A protein surface that mixes hydrocarbon, hydroxyl groups and charges poses a difficult chemical problem: a binder must displace water from it while compensating the polar groups it covers. The site considered here, on a bacterial anti-sigma factor antagonist, was such a surface, formed mostly by helices with a few loop residues. Structures and binding effects alike were predicted by computation, and none was measured.

Target sequence: MRFSVNKSEKYTVLIPEEEKLDSLKAPQLKAEIVTMFQSGTENLIIDLSNVKYVDSSGLSSILVANRLAGEVNGRLVLAGLNEHVMKLIKISKLETVLNLLPTVQEAIDSVFLHEIEKDIEGEDEN

Starting binder sequence: SNEEDIRDHQAFIPYLIKQMIKLIKKYKKQKEEGLDDAEDAISEEELIENLIILLEMIIILLKNIKALQ

Computed backbone of the complex, before any changes:
Amino acid sequence: MRFSVNKSEKYTVLIPEEEKLDSLKAPQLKAEIVTMFQSGTENLIIDLSNVKYVDSSGLSSILVANRLAGEVNGRLVLAGLNEHVMKLIKISKLETVLNLLPTVQEAIDSVFLHEIEKDIEGEDEN
Amino acid sequence: SNEEDIRDHQAFIPYLIKQMIKLIKKYKKQKEEGLDDAEDAISEEELIENLIILLEMIIILLKNIKALQ
Repeated sequence: MRFSVNKSEKYTVLIPEEEKLDSLKAPQLKAEIVTMFQSGTENLIIDLSNVKYVDSSGLSSILVANRLAGEVNGRLVLAGLNEHVMKLIKISKLETVLNLLPTVQEAIDSVFLHEIEKDIEGEDEN
Repeated sequence: SNEEDIRDHQAFIPYLIKQMIKLIKKYKKQKEEGLDDAEDAISEEELIENLIILLEMIIILLKNIKALQ
């Protein structure tokens, strides 16, 4: 699977360079996400602006990524979704589980808000 | 691994079935309470279309599980 990675101090942007996320590509995407979390990534933004089609196998991989982000008290944010992908997410009610934003910059802003909220909660723990 | 992928696909199927059941129950309650004109009401045609999409999602997961075995 072709992809680009932009790393920053508090987040990583993963940019799949594929038009279709299905059973051929989804395992490769999942493996890359696992590698990122194993290397210490806490906040992952997936820029889907090149992706035209996702099926339920692709969604399964995205759900794994969301679970892994939660396990390290981080965030998964999806950006750049087209109408087709958004329709699948809405019909399956996954918008209640996943964080969806129109642009990568909005996703970055969302990560920083989450980090502020996490710091406030941590101050209450002794 | 294939075993991890099978497990992940298997976990998603009950979730999708639950969403189908919730949609059917919501529609049934809508009809029983006479709420067809409510803002969040759906038609029978919309119900059927959404159920077909959810079933197609489940079929894709099942086919992938079979292919990984």

The starting minibinder had 69 residues and met the target with two helices. The first lay across the target from K30 and V64 to K93 and L94, while the second reached from target I91 and S92 to D55, S56 and S57. Each design made one replacement in the parent sequence, meaning the best sequence found up to that point.

The first design changed I to E at position 52, a residue of the binder's second helix with no stable contact to the target. Predicted affinity was lower, and the replacement was discarded. The glutamate found no lasting partner either, although binder N64 gained a hydrogen bond to target S23. These contacts did not explain the decline.

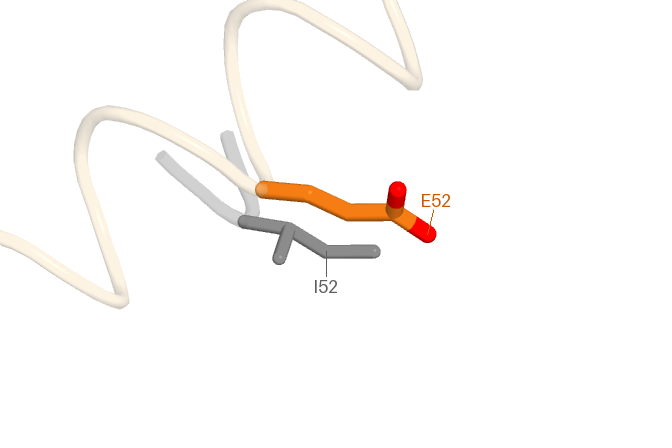
I to E at position 52, with the old side chain gray and the new one orange; target residues, blue in other close-ups, were too distant to draw. Only one of the repeated predictions is pictured each time, with dashes for its possible hydrogen bonds; the discussion ignores those that don't recur across predictions.

L to A at position 61 shortened a second-helix side chain that rested against target S56. The predicted effect was strongly negative. The binder could no longer be placed reliably on the target, which suggested that the bulk of leucine helped to seat this part of the helix.

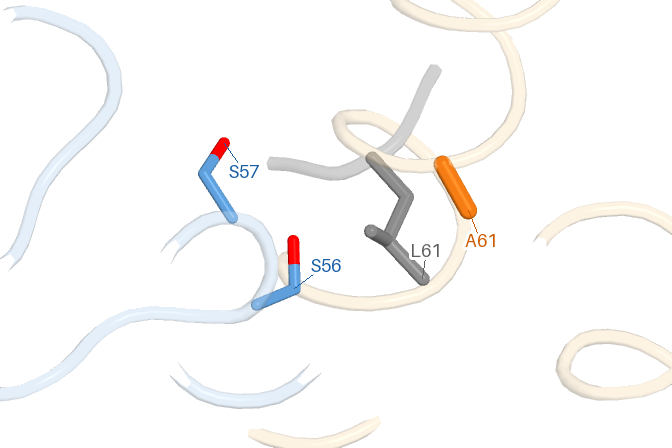
L to A at position 61, beside target S56 and S57.

In the first helix, P to E at position 14 replaced a residue that had no persistent contact with the target. Predicted affinity was much higher, and this design became the parent sequence. E14 made no steady contact either, so the cause was probably indirect. Proline lacks the backbone NH needed for helical hydrogen bonding, and removing it may have steadied the helix that presented binder F12 and Y15 to the target.

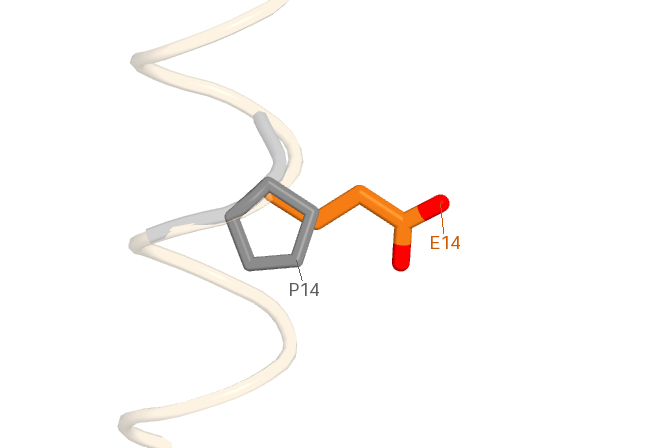
P to E at position 14, with no target residue near enough to draw.

With E14 in place, L to S at position 61 put a small hydroxyl side chain where leucine had touched target S56. This was predicted to be severely damaging, and no dependable bound arrangement emerged. Serine and alanine differ in polarity but are both small, so lost nonpolar volume was the likeliest shared cause.

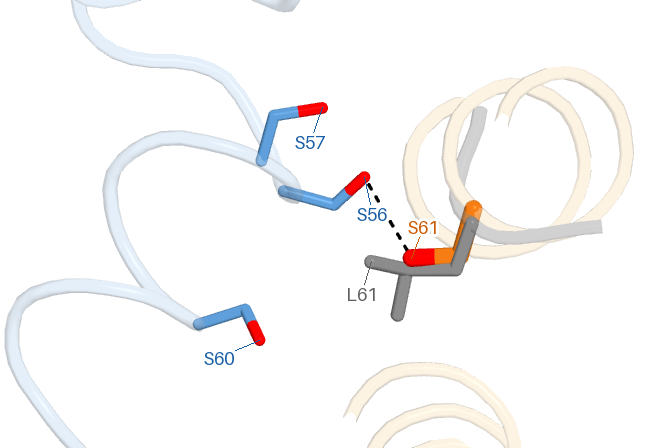
L to S at position 61, with target S56, S57 and S60.

The adjacent binder isoleucine, which lay against target D55, was changed from I to H at position 60. Predicted affinity was far lower. Histidine only grazed target D55 and S56, perhaps because its rigid ring could neither fit the space nor aim its nitrogens at a hydrogen-bonding partner.

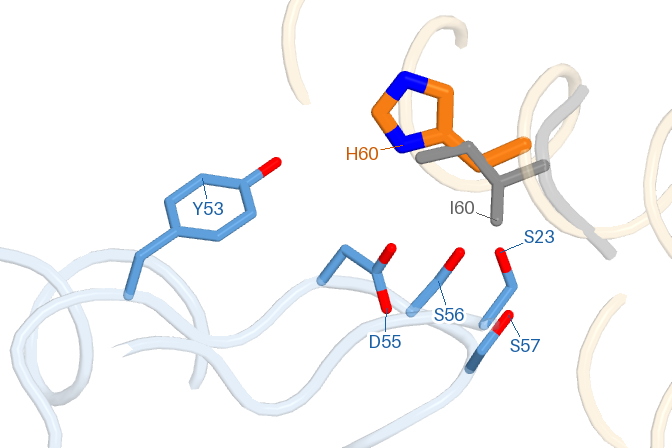
I to H at position 60, among target S23, Y53, D55, S56 and S57.

F to S at position 12 removed a first-helix ring that nestled among target S56, L59, S60, L63 and L94. The replacement was predicted to be highly damaging, and the binder's position became uncertain. The target leucines offered a hydrophobic patch, which a small polar side chain presumably could not cover.

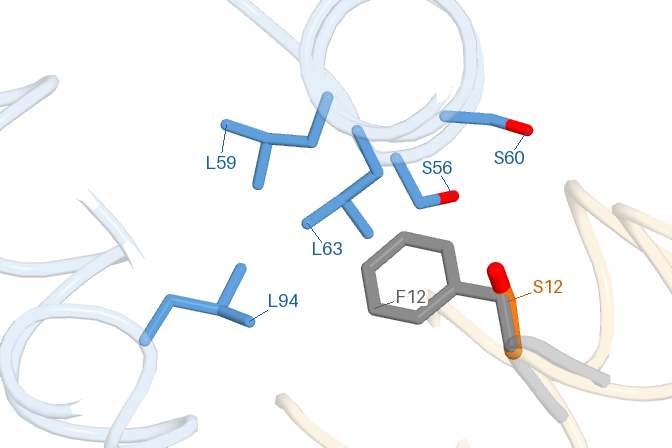
F to S at position 12, overlaid on the parent's pose with target S56, L59, S60, L63 and L94.

Binder D5 formed a salt bridge with target K30, and D to E at position 5 lengthened it by a methylene group. The predicted effect was negative. E5 merely brushed target P27, and the bridge from binder D8 to K30 disappeared along with its own. Since the charge was unchanged, the placement of the carboxylate appeared to matter.

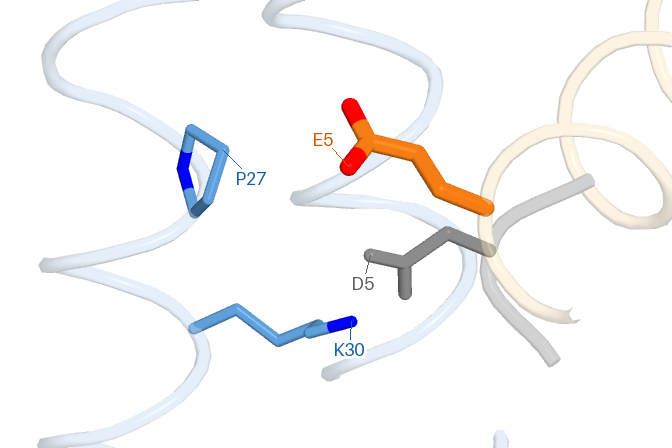
D to E at position 5, near target P27 and K30.

In the parent sequence, D8 formed salt bridges with target K30 and R67 and leaned on V64. For D to T at position 8, predicted affinity was much lower. Threonine kept the V64 contact but lost the bridges, and binder N64 also lost its hydrogen bond to target S57. Packing alone seemed unable to replace the charge pairing.

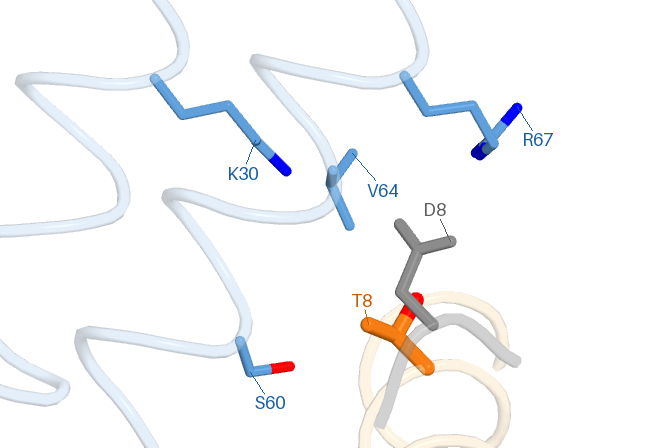
D to T at position 8, with target K30, S60, V64 and R67.

N to T at position 64 exchanged the binder amide that hydrogen-bonded to target S57 for a hydroxyl. This was predicted to be damaging. Threonine made only glancing contact with target S23 and S57, probably because its polar group sat too close to the backbone to reach them well.

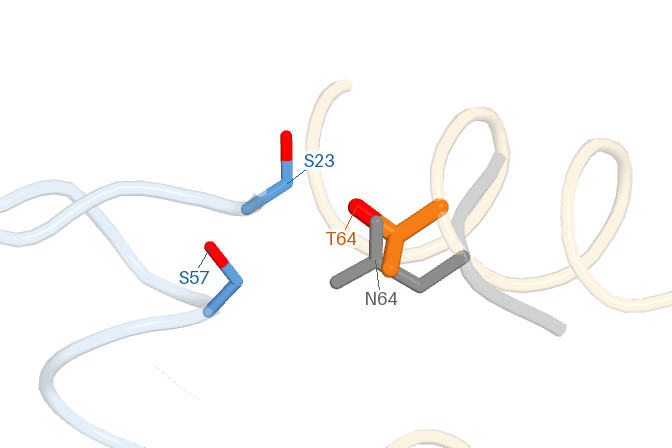
N to T at position 64, beside target S23 and S57.

D to N at position 8 put a neutral amide in place of the carboxylate paired with target K30 and R67. The predicted effect was large and negative. Asparagine still touched target V64 and hydrogen-bonded to R67, but could form no salt bridge. Because the two side chains have nearly the same shape, this comparison pointed to charge as the important property.

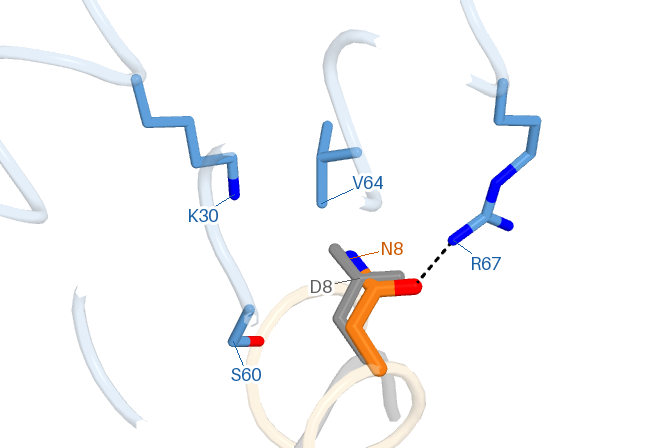
D to N at position 8, with target K30, S60, V64 and R67.

The parent's H9 made a hydrogen bond from the first helix to target S60. After H to N at position 9, predicted affinity was lower. The shorter asparagine scarcely reached S60, and a new salt bridge between binder E49 and target K87 apparently did not make up for that.

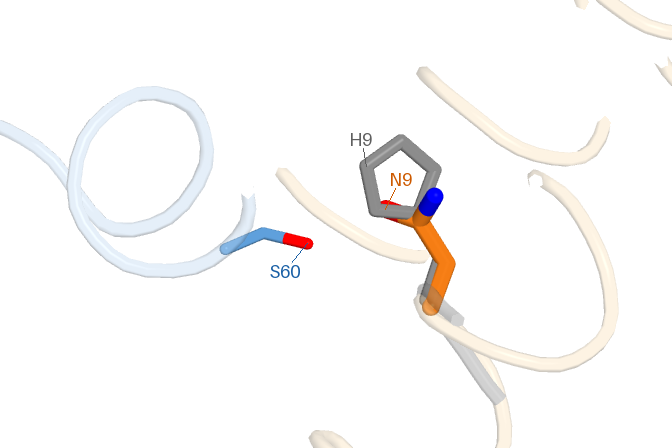
H to N at position 9, next to target S60.

D to W at position 5 set a large aromatic group where aspartate had paired with target K30. It was predicted to be very damaging, with no trustworthy placement of the binder. Tryptophan removed the charge and added bulk, and either change could have disturbed a position where even glutamate had been unfavorable.

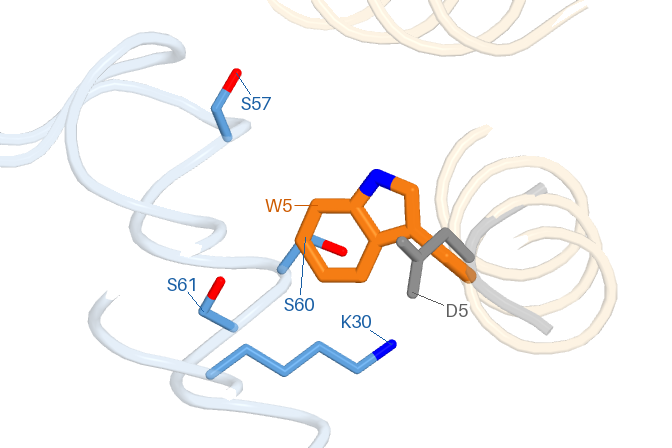
D to W at position 5, overlaid on the parent's pose with target K30, S57, S60 and S61.

H to Y at position 9 substituted another ring for the histidine bonded to target S60. The replacement was predicted to be tolerated, with essentially no change, and the parent sequence kept histidine. Tyrosine lay against S60 without the hydrogen bond. Taken with the asparagine result, this suggested that reaching S60 mattered more than the kind of contact made.

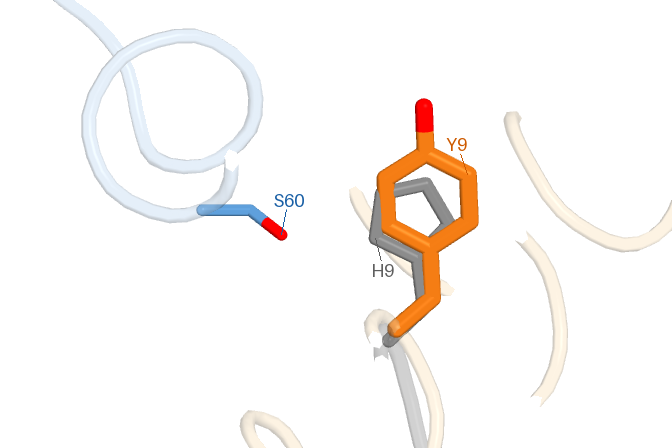
H to Y at position 9, next to target S60.

In the second helix, N to D at position 50 gave a charge to a side chain that sat against target I91. Predicted affinity was far lower. Aspartate still touched I91, so the contacts alone offered no explanation. One possibility was the cost of stripping water from a carboxylate beside a hydrocarbon, with no positive partner to compensate.

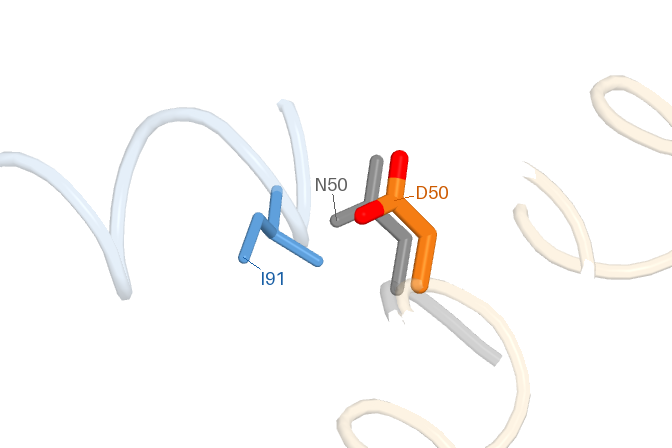
N to D at position 50, against target I91.

D to I at position 8 placed a hydrocarbon where aspartate had met target K30, R67 and V64. The predicted effect was sharply negative, and the complex could not be modelled with confidence. Isoleucine might have suited the valine but, like threonine and asparagine, it offered no charge to the basic residues.

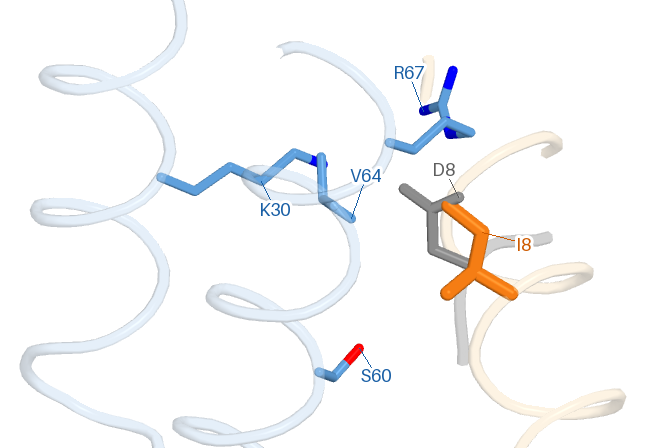
D to I at position 8, with target K30, S60, V64 and R67.

N to D at position 64 converted the amide bonded to target S57 into a carboxylate. This was predicted to be advantageous, and the design, carrying E14 and D64, became the parent sequence. Aspartate retained the hydrogen bond to S57 and also bonded to target S23. Both carboxylate oxygens can accept hydrogen bonds, which plausibly suited these serines.

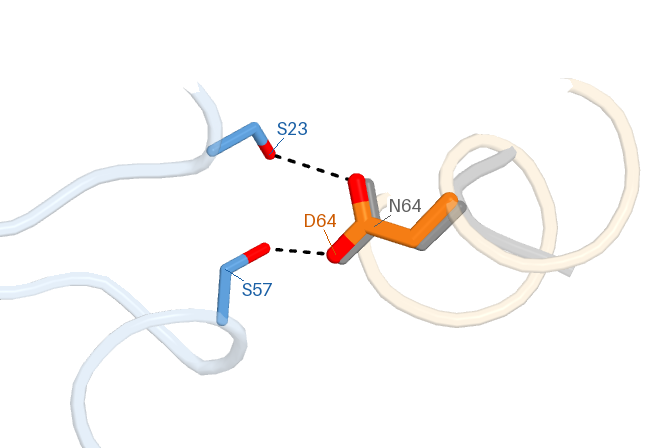
N to D at position 64, beside target S23 and S57.

On this new parent, I to N at position 60 replaced the hydrocarbon resting on target D55 with an amide. Predicted affinity was about the same, so isoleucine stayed. N60 hydrogen-bonded to target S56 and S57, and binder Y15 gained contact with target V97, but binder D64 lost its bond to S23. Gains and losses may have cancelled. Unlike histidine in the earlier parent, the compact amide found polar partners.

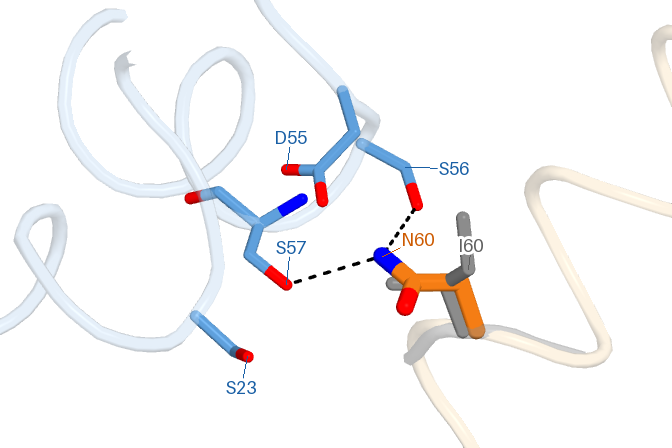
I to N at position 60, among target S23, D55, S56 and S57.

D to M at position 64 introduced a flexible, nonpolar side chain in place of the aspartate bonded to target S23 and S57. The predicted effect was neutral, and aspartate was retained. Methionine spread across target S23, P27 and S57, so packing seemed able to stand in for hydrogen bonding when the side chain was long enough.

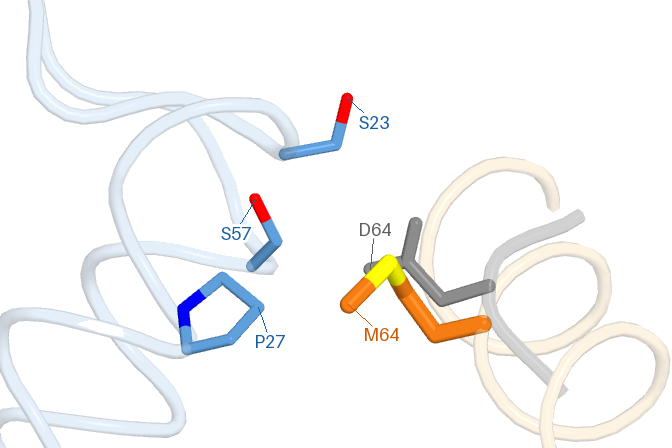
D to M at position 64, with target S23, P27 and S57.

F to Q at position 12 exchanged the ring lying on target S56, L59, S60, L63 and L94 for a flexible amide. Predicted affinity was much lower, and no well-defined binding mode was found. Glutamine is longer than serine, yet both fared badly, which implied that this patch called for a broad nonpolar surface.

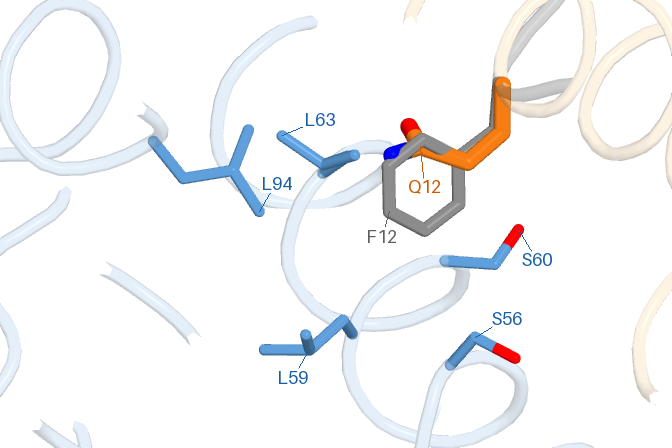
F to Q at position 12, overlaid on the parent's pose with target S56, L59, S60, L63 and L94.

The best design overall carried two replacements, P to E at position 14 and N to D at position 64. Its interface was modelled with confidence, and its predicted affinity was much higher than that of the starting binder.

Final binder sequence: SNEEDIRDHQAFIEYLIKQMIKLIKKYKKQKEEGLDDAEDAISEEELIENLIILLEMIIILLKDIKALQ

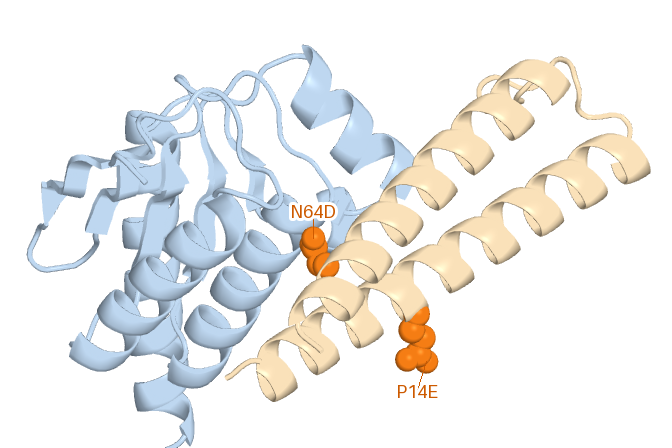
The whole final complex, with the target pale blue, the binder pale orange and the changed side chains, E14 and D64, as orange spheres.

On the binder's first helix, the predictions favored a large hydrophobic side chain at position 12, where phenylalanine covered target L59, L63 and L94. They also favored aspartate at position 5, facing target K30, and at position 8, facing K30 and R67. Neutral replacements were unfavorable at both, as was the longer glutamate at position 5. Position 9 accepted either histidine or tyrosine, rings that reached target S60. The largest predicted gain came from exchanging proline for glutamate at position 14, outside the contact surface, which argued for avoiding proline within this helix, although glutamate may have contributed something of its own.

On the second helix, the predictions favored leucine over small residues at position 61, against target S56, and neutral asparagine over aspartate at position 50, beside target I91. Position 60 accommodated isoleucine or asparagine, but not histidine. Position 64 did best with a side chain that engaged target S23 as well as S57, through the hydrogen bonds of aspartate or the packing of methionine, whereas threonine fell short. Binder Y15, Q19, I53, L54 and M57 completed the modelled interface around target I91 to L94, but they were never replaced, so their preferences remained untested.